Changing a minibinder against a CBS domain-containing protein

The target was a CBS domain-containing protein.

Target sequence: MTIAAVLKQKGNAVISVTPDTPVAEVARVIAQRRIGAVMVLDARGGVLGIVSERDIVRALATRANGIEGQRAEDLMTREVVMVGPHTPVDTALRVMDEHYFRHLPVVDGSGRLLGLVSVRDLVRHRIAQQEQAVESLTHYVTRSYMH

Starting binder sequence: SPPNEYKVVIRRKGGTRTIVIFASEADALSLFEQYMRRLAAVADVVVEDDDDDDEDDDDDDDADVKLYLIDSKGRILKKLLARFR

Here is the predicted structure of the unmutated complex.
Amino acid sequence: MTIAAVLKQKGNAVISVTPDTPVAEVARVIAQRRIGAVMVLDARGGVLGIVSERDIVRALATRANGIEGQRAEDLMTREVVMVGPHTPVDTALRVMDEHYFRHLPVVDGSGRLLGLVSVRDLVRHRIAQQEQAVESLTHYVTRSYMH
Amino acid sequence: SPPNEYKVVIRRKGGTRTIVIFASEADALSLFEQYMRRLAAVADVVVEDDDDDDEDDDDDDDADVKLYLIDSKGRILKKLLARFR
């Protein structure tokens, strides 16, 4: 099972901001879109970083003025790990665990940003896949008992 | 045995680092070439000598961007330096 299957079920929209976007606006986007993170892209679409809900909470907790006057580039995580769409889900989960990332951007070989997956997305997909397999086995067994 | 992972790594002056992990060498090479073309549009690009790029960081210090293609064994297959115009 690959990331492409997860994106197909979840949808492919990637929410992004510019590096000079005020953090208050980033917070509004996260809250309104009910997402956990946004990509920070430059004018050419190059990935500069990721700002997560957790980054904003940390800034509020540790900075003297909170998020006042702060921009996405001031809070973003600058080390970004991404995966291709054909990456197995288990590989993506391992990568997230190794780097303590909860979100993983997806990019194809042409450089197109295809989406953003979360640990929750991958876990939900795993659970749904397991439930479907159990249902299929139950149906097969039930048909076998009906003469 | 290690997983089949091919990486494209972009390091920018100022500490930004992007790593893209693919399950296939073809996808990783394709992305490396796309990044190379995008950099060439805005930067002076120098391709490193394949024979001699295992351990030397000193020549790289002036680059604005370093781009790497890395195989499943951690070996650097291609390296490119870019300096913005």
């Amino acid at each position: 099972m690959t990331i492409a299957a997860v994106l197909k079920q979840k949808g492919n929209a990637v929410i992004s901001v510019t590096p000079d976007t005020p953090v208050a606006e980033v917070a509004r986007v996260i809250a309104q879109r009910r997402i956990g993170a946004v990509m920070v892209l430059d004018a050419r679409g190059g990935v500069l970083g990721i700002v997560s809900e957790r980054d904003i909470v940390r800034a509020l907790a540790t900075r003297a003025n909170g998020i006042e006057g702060q921009r996405a580039e001031d809070l973003m995580t600058r080390e970004v790990v991404m995966v291709g769409p054909h990456t197995p889900v288990d590989t993506a989960l391992r990568v997230m665990d190794e780097h303590y990332f909860r979100h993983l951007p997806v990019v194809d070989g042409s450089g197109r940003l295809l989406g953003l997956v979360s640990v929750r997305d991958l876990v939900r997909h795993r659970i749904a896949q397991q439930e479907q397999a159990v249902e299929s086995l139950t149906h097969y067994v039930t048909r076998s008992y009906m003469h | 045995s290690p997983p089949n992972e091919y990486k494209v790594v972009i390091r920018r002056k100022g500490g930004t680092r992007t790593i893209v992990i693919f399950a296939s060498e073809a996808d990783a090479l394709s992305l490396f070439e796309q990044y190379m073309r995008r950099l060439a549009a805005v930067a002076d690009v120098v391709v490193e000598d394949d024979d001699d790029d295992d351990e030397d960081d000193d020549d790289d210090d002036d680059a604005d961007v370093k781009l790497y293609l890395i195989d499943s064994k951690g070996r650097i297959l291609k390296k490119l330096l870019a300096r913005f115009r």

All structures and effects on binding described here were predicted by computer, and none was measured in a laboratory.

Trial 1 changed the binder's isoleucine 21 to valine and aspartate 27 to asparagine. Ile21, on the second strand, had packed against target Val81 and Val95 and formed backbone hydrogen bonds with target Met82 and Gly84. Asp27, on the first helix, had only grazed target His86 and Gly109. Predicted binding dropped sharply, so the starting design remained the parent sequence. Val21 kept the backbone bonds but lost the packing, while Asn27 stayed peripheral. Valine, one carbon shorter, probably could not reach the hydrophobic patch, though the lost charge at 27 may also have mattered.

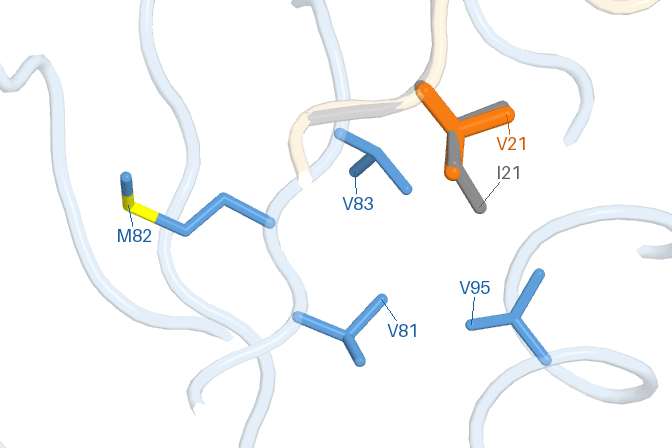
Isoleucine 21 to valine near target Val81, Met82 and Val95, with the old side chain gray, the new one orange and target residues blue. In every panel, a dashed line is a polar contact in that particular model; a bond that most other predictions lack is treated as absent in the text.

Trial 2 changed proline 2 to glycine, glycine 14 to threonine and isoleucine 19 to threonine. The first two, both in loops, had no lasting target contact. Ile19 had paired its backbone with target Val80 and Met82 and packed against target Val81. According to the model, the changes increased binding, and this variant became the parent sequence. Thr19 kept the pairing without the packing, Thr14 brushed target Arg78, and binder Arg17 lost its salt bridge to target Glu79. These contacts did not explain the gain.

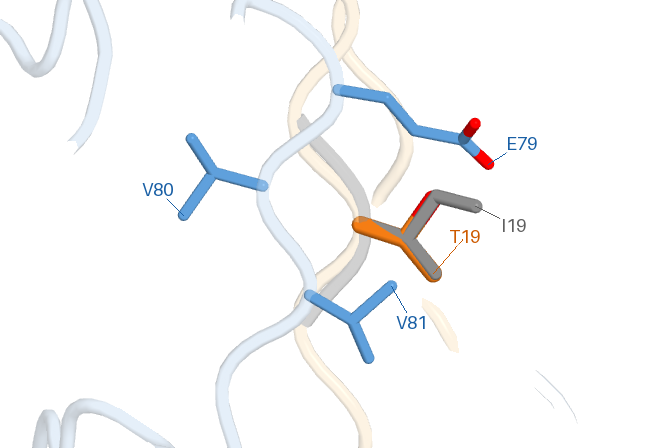
Isoleucine 19 to threonine beside target Glu79, Val80 and Val81.

Trial 3 changed arginine 17 to glutamate, phenylalanine 22 to tryptophan and serine 30 to glycine. Arg17 had formed backbone bonds with target Arg78 and Val80. Phe22 had rested against target Gly84, Val107, Asp108 and Gly109, and Ser30 had touched and hydrogen-bonded to that same Gly109. With these changes installed, the design was predicted to be an inferior binder and was set aside. Glu17 lost the backbone bonds, Trp22 missed target Val107, and both Gly30 and binder Leu31 lost their hold on target Gly109. New contacts with target Val81 and Ser110 apparently did not compensate. Repulsion between Glu17 and target Glu79 may have contributed.

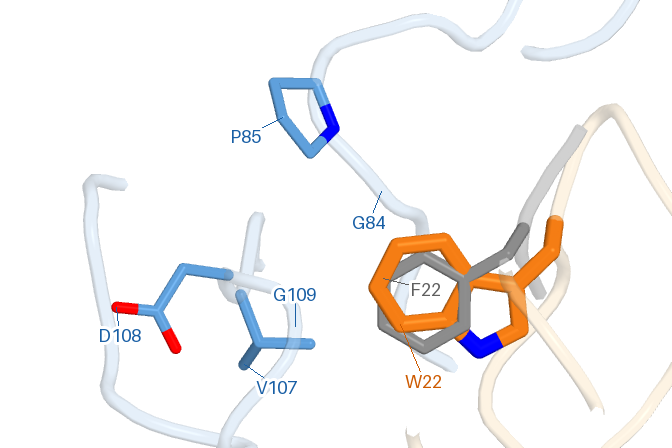
Phenylalanine 22 to tryptophan among target Gly84, Val107, Asp108 and Gly109.

Trial 4 changed glutamate 5 to tyrosine and isoleucine 21 to valine. Glu5, in a loop, had formed a salt bridge with target Arg94, near where Ile21 met target Val81 and Val95. Predicted binding went far down, and the parent sequence stayed. Uncharged Tyr5 lost the bridge and merely grazed target Thr91, while Val21 again lost its packing. This repeat strengthened the suspicion against valine, without separating the two effects.

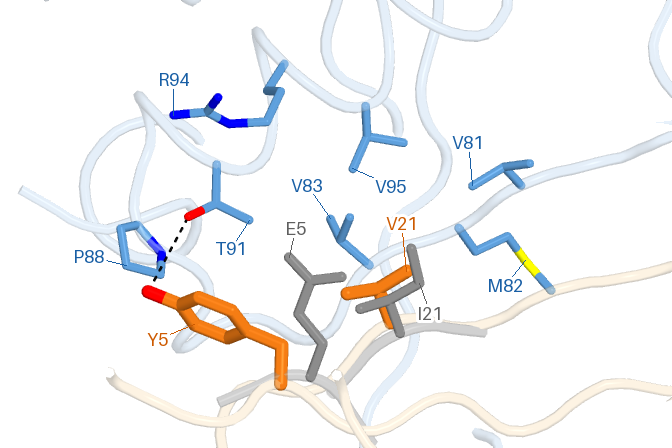
Isoleucine 21 to valine and glutamate 5 to tyrosine, with target Val81, Thr91, Arg94 and Val95.

Trial 5 changed glutamine 34 to tyrosine and tyrosine 35 to arginine, both on the first helix. Gln34 had packed against target Ser110 and hydrogen-bonded to its backbone, while Tyr35 had brushed target Met82. The computed verdict was neutral, and neither change was kept. Tyr34 lay against target Ser110 and Gly111 without the hydrogen bond, and Arg35 found no stable partner. Broader packing may have offset the lost bond.

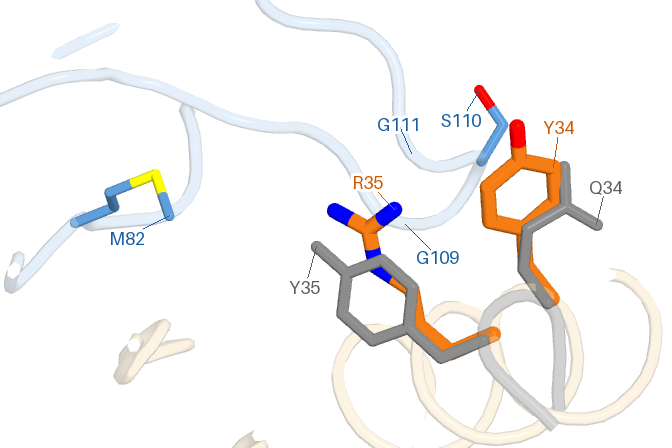
Glutamine 34 to tyrosine and tyrosine 35 to arginine near target Met82, Ser110 and Gly111.

Trial 6 changed arginine 17 to glutamine and aspartate 27 to alanine. Arg17 had paired with the backbone of target Arg78 and Val80, and Asp27 had lightly touched target His86 and Gly109. Binding was expected to fall far below that of the parent sequence, which was retained. Gln17 kept the pairing and Ala27 still grazed target Gly109, so the contacts offered little explanation. Both changes removed a charge, which may have affected longer-range attraction or the binder's own stability.

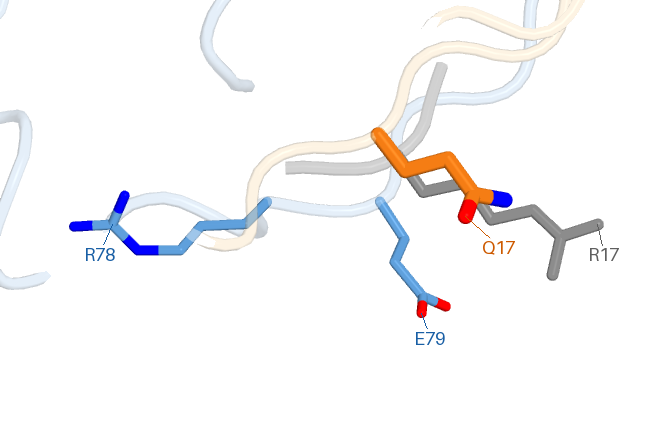
Arginine 17 to glutamine beside target Arg78 and Glu79.

Trial 7 changed arginine 17 to lysine and tyrosine 35 to arginine, at the residues that paired with target Arg78 and Val80 and brushed target Met82, respectively. Binding held steady in the model, and the parent sequence was unchanged. Lys17 preserved the backbone bonds, and Arg35 skimmed target Gly111. Unlike glutamate or glutamine, lysine kept a positive charge near target Glu79, which may have made it an adequate substitute.

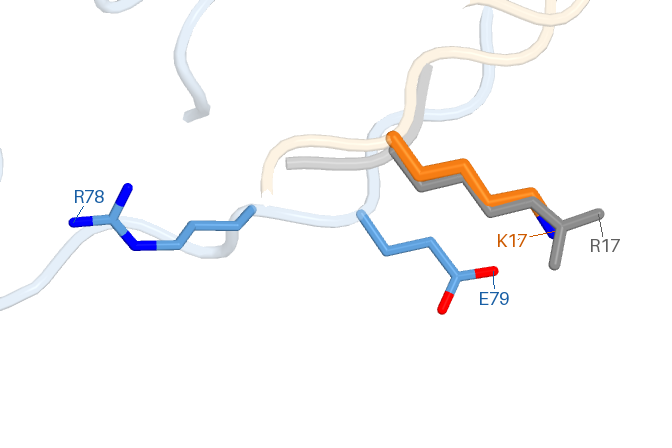
Arginine 17 to lysine beside target Arg78 and Glu79.

Trial 8 changed glutamate 5 to lysine and phenylalanine 22 to leucine. Glu5 had bridged to target Arg94, and Phe22 had covered target Gly84 and the stretch from Val107 to Gly109. According to the model, binding decreased greatly, and the variant was dropped. It could not be placed reliably on the target, so its contacts were unknown. Lysine might have repelled target Arg94, and leucine lacked the flat ring suited to lying against exposed glycine backbone.

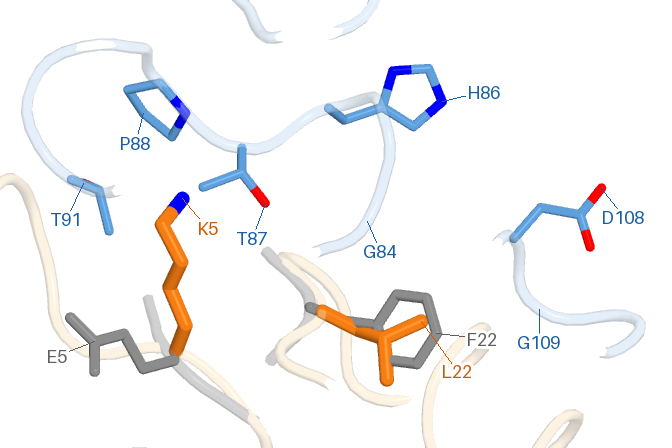
Phenylalanine 22 to leucine and glutamate 5 to lysine, laid onto the parent sequence's pose near target Gly84, Thr91, Asp108 and Gly109.

Trial 9 changed threonine 18 to isoleucine and alanine 23 to methionine. Thr18, on the second strand, had only skimmed target Val47, Val80 and Met82, and Ala23, in the following loop, had grazed target His86. With both installed, the design was predicted to be a superior binder and became the parent sequence. Ile18 packed against target Val47, and Met23 reached target Thr87 and Pro88. Binder Arg12 also gained a salt bridge to target Asp42, and the backbone of binder Thr14 bonded to target Arg78. Larger nonpolar side chains probably filled unused space, though neither change was tested alone.

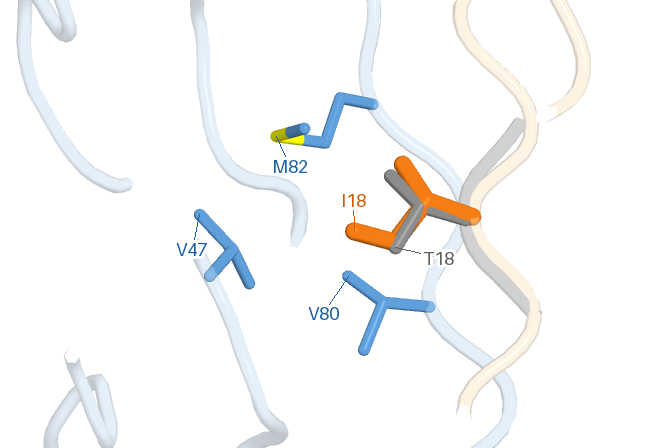
Threonine 18 to isoleucine beside target Val47, Val80 and Met82.

Trial 10 changed arginine 12 to isoleucine, threonine 14 to valine and phenylalanine 22 to isoleucine. Arg12, on the first strand, had bridged to target Asp42, Thr14 had bonded to target Arg78, and Phe22 had covered target Gly84 and Val107 to Gly109. Predicted binding went down steeply, and the changes were discarded. No trustworthy binding arrangement emerged. As in trial 8, the ring at 22 was gone, making it a plausible but unconfirmed cause.

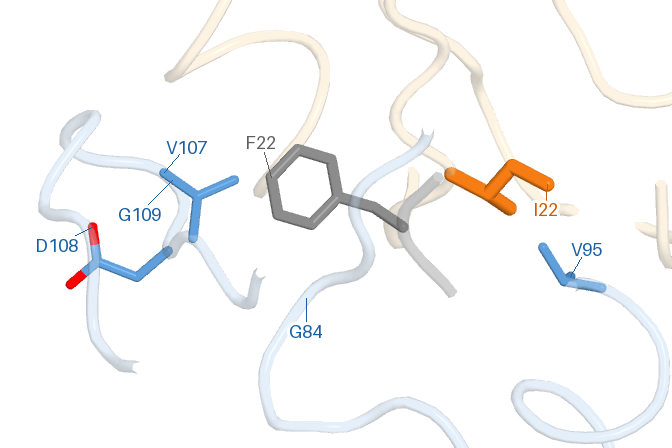
Phenylalanine 22 to isoleucine, laid onto the parent sequence's pose near target Gly84, Val107, Asp108 and Gly109.

Trial 11 changed glutamate 5 to isoleucine, arginine 12 to leucine and isoleucine 21 to lysine. Glu5 and Arg12 had bridged to target Arg94 and Asp42, respectively, and Ile21 had packed against target Val81 and Val95. The computed verdict was strongly unfavorable, leaving the parent sequence in place. Both bridges vanished, as did the bond from binder Thr14 to target Arg78. Lys21 kept its backbone bonds, touched target Val81 and hydrogen-bonded to target His99, but missed target Val95. The lost charge pairs and a charge beside a hydrophobic patch probably outweighed the new bond.

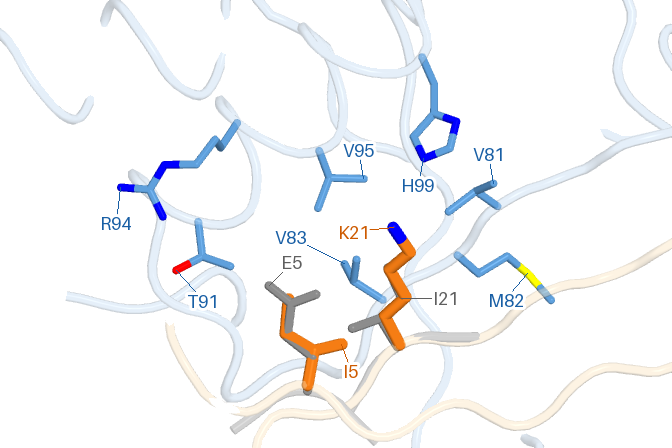
Isoleucine 21 to lysine and glutamate 5 to isoleucine, with target Val81, Arg94, Val95 and His99.

Trial 12 changed threonine 16 to serine, threonine 19 to isoleucine and leucine 29 to isoleucine. Thr16 had packed against target Leu48 and bonded to its backbone, Thr19 had paired with target Val80 and Met82, and Leu29 had no regular target contact. Binding was expected to stay level with the parent sequence, which was kept. Ser16 preserved both interactions, and binder Arg12 switched from target Asp42 to the backbone of target Val47. Ile19 regained packing against target Val81 to no evident benefit, suggesting that this position contributed mainly through its backbone.

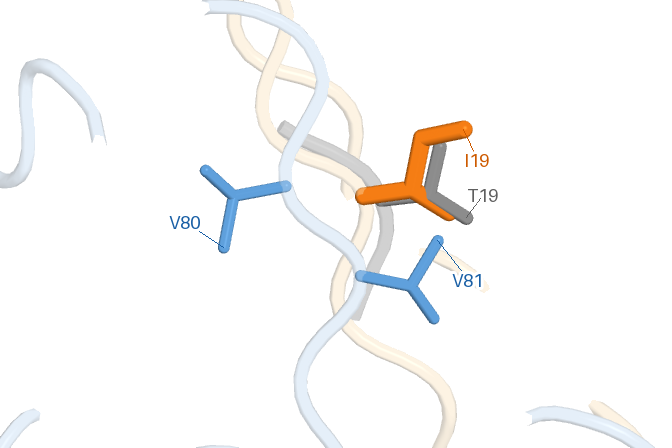
Threonine 19 to isoleucine beside target Val80 and Val81.

Trial 13 changed serine 1 to glycine, arginine 12 to lysine and valine 20 to alanine. Ser1 had brushed target Arg94, Arg12 had bridged to target Asp42, and Val20 had packed against target Met82 and Val107. Modelled binding held steady, and nothing was carried forward. Lys12 bonded to the backbone of target Val47 instead, and Ala20 retained only target Met82. Neither lost contact appeared essential.

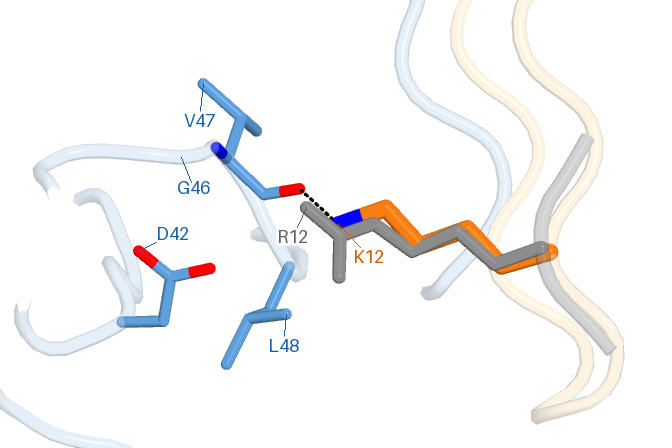
Arginine 12 to lysine near target Asp42, Val47 and Leu48.

Trial 14 changed threonine 16 to valine, threonine 19 to phenylalanine and aspartate 27 to glutamate. Thr16 had bonded to target Leu48, Thr19 had paired with target Val80 and Met82, and Asp27 had grazed target His86 and Gly109. According to the model, binding was essentially unaffected, so the parent sequence stood. Val16 lost the hydrogen bond but packed against target Leu48 and Arg78, and Phe19 added packing against target Glu79 and Val81. Glu27 stayed peripheral and, unlike asparagine or alanine, kept the negative charge, hinting that charge mattered there.

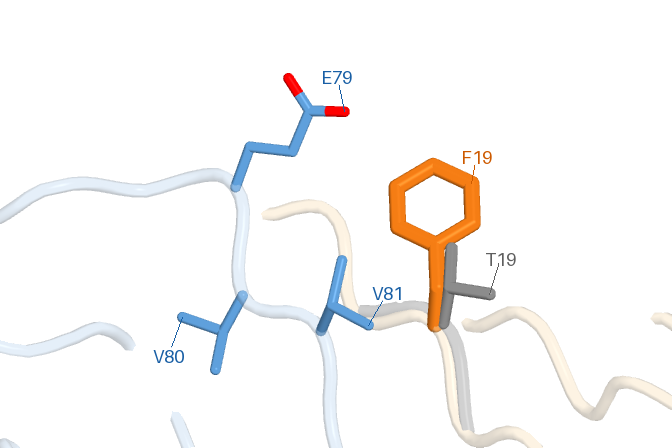
Threonine 19 to phenylalanine beside target Glu79, Val80 and Val81.

Trial 15 changed arginine 12 to lysine and valine 20 to alanine, replacing the partner of target Asp42 and the residue against target Met82 and Val107. With these installed, the design was predicted to be an equivalent binder and was not adopted. The contacts at both positions matched trial 13, suggesting that the glycine at position 1 had made little difference.

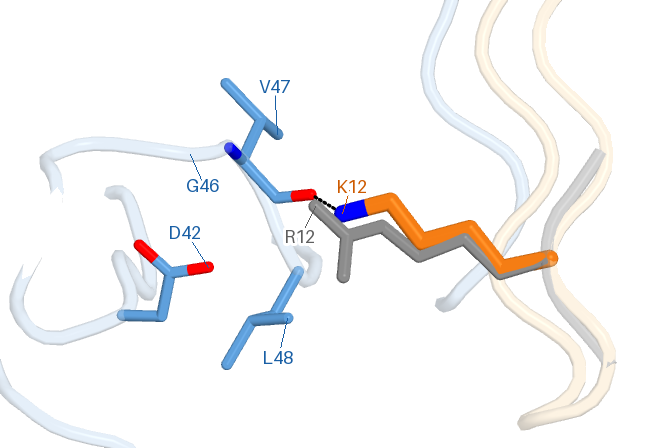
Arginine 12 to lysine with target Asp42, Gly46 and Val47.

Trial 16 changed valine 20 to alanine and alanine 41 to glutamate. Val20 had packed against target Met82 and Val107, while Ala41, on the first helix, had no consistent partner. Predicted binding stayed put, as did the parent sequence. Glu41 formed a salt bridge with target Arg44 and binder Ile18 reached target Met82, but Ala20 lost target Val107 and binder Phe22 lost target Gly109. The gains and losses may have cancelled, or each may have been minor.

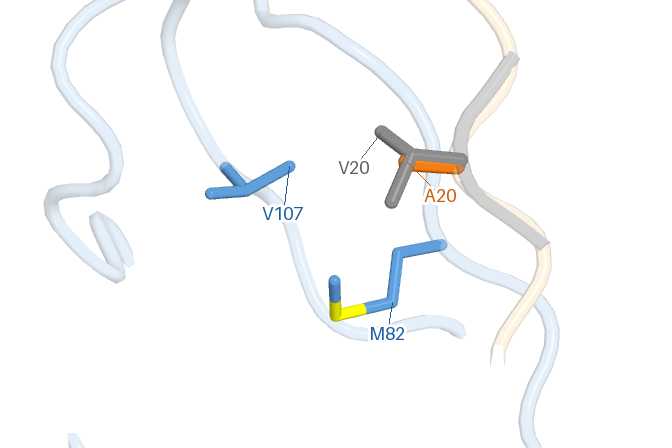
Valine 20 to alanine beside target Met82 and Val107.

The best design came from trial 9 and was predicted to bind better than the starting one, with a confidently modelled interface. It carried proline 2 to glycine, glycine 14 to threonine, threonine 18 to isoleucine, isoleucine 19 to threonine and alanine 23 to methionine.

Final binder sequence: SGPNEYKVVIRRKTGTRITVIFMSEADALSLFEQYMRRLAAVADVVVEDDDDDDEDDDDDDDADVKLYLIDSKGRILKKLLARFR

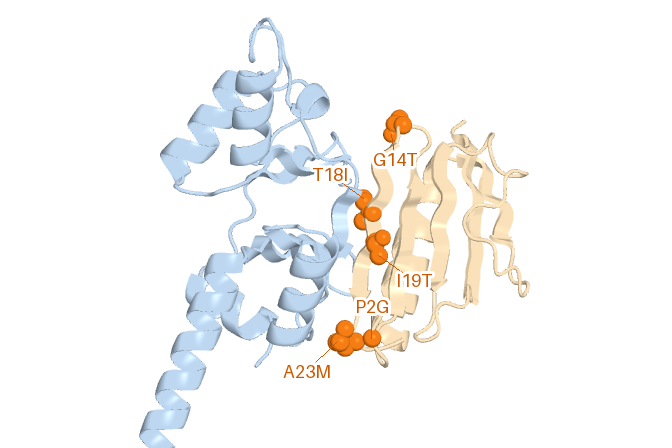
The whole final complex, with the target pale blue, the binder pale orange and side chains that differ from the start as orange spheres.

Overall, the predictions favored a binder strand paired through positions 17, 19 and 21 with the target backbone from Arg78 to Gly84. They favored isoleucine at 21 against target Val81 and Val95, phenylalanine at 22 against target Gly84 and Val107 to Gly109, and glutamate at 5 facing target Arg94. Larger nonpolar residues at 18 and 23 together extended the interface to target Val47, Thr87 and Pro88, while binder Ser30, Leu31 and Gln34 held the target's Gly109 and Ser110 loop. Positive residues at 12 and 17 and an acidic one at 27 appeared preferable, whereas 16, 19, 20, 34 and 35 tolerated the substitutions tried. The predictions argued against shortening or charging 21, replacing the phenylalanine at 22, or removing the charges at 5, 12, 17 and 27, although each of these was tried only alongside other changes.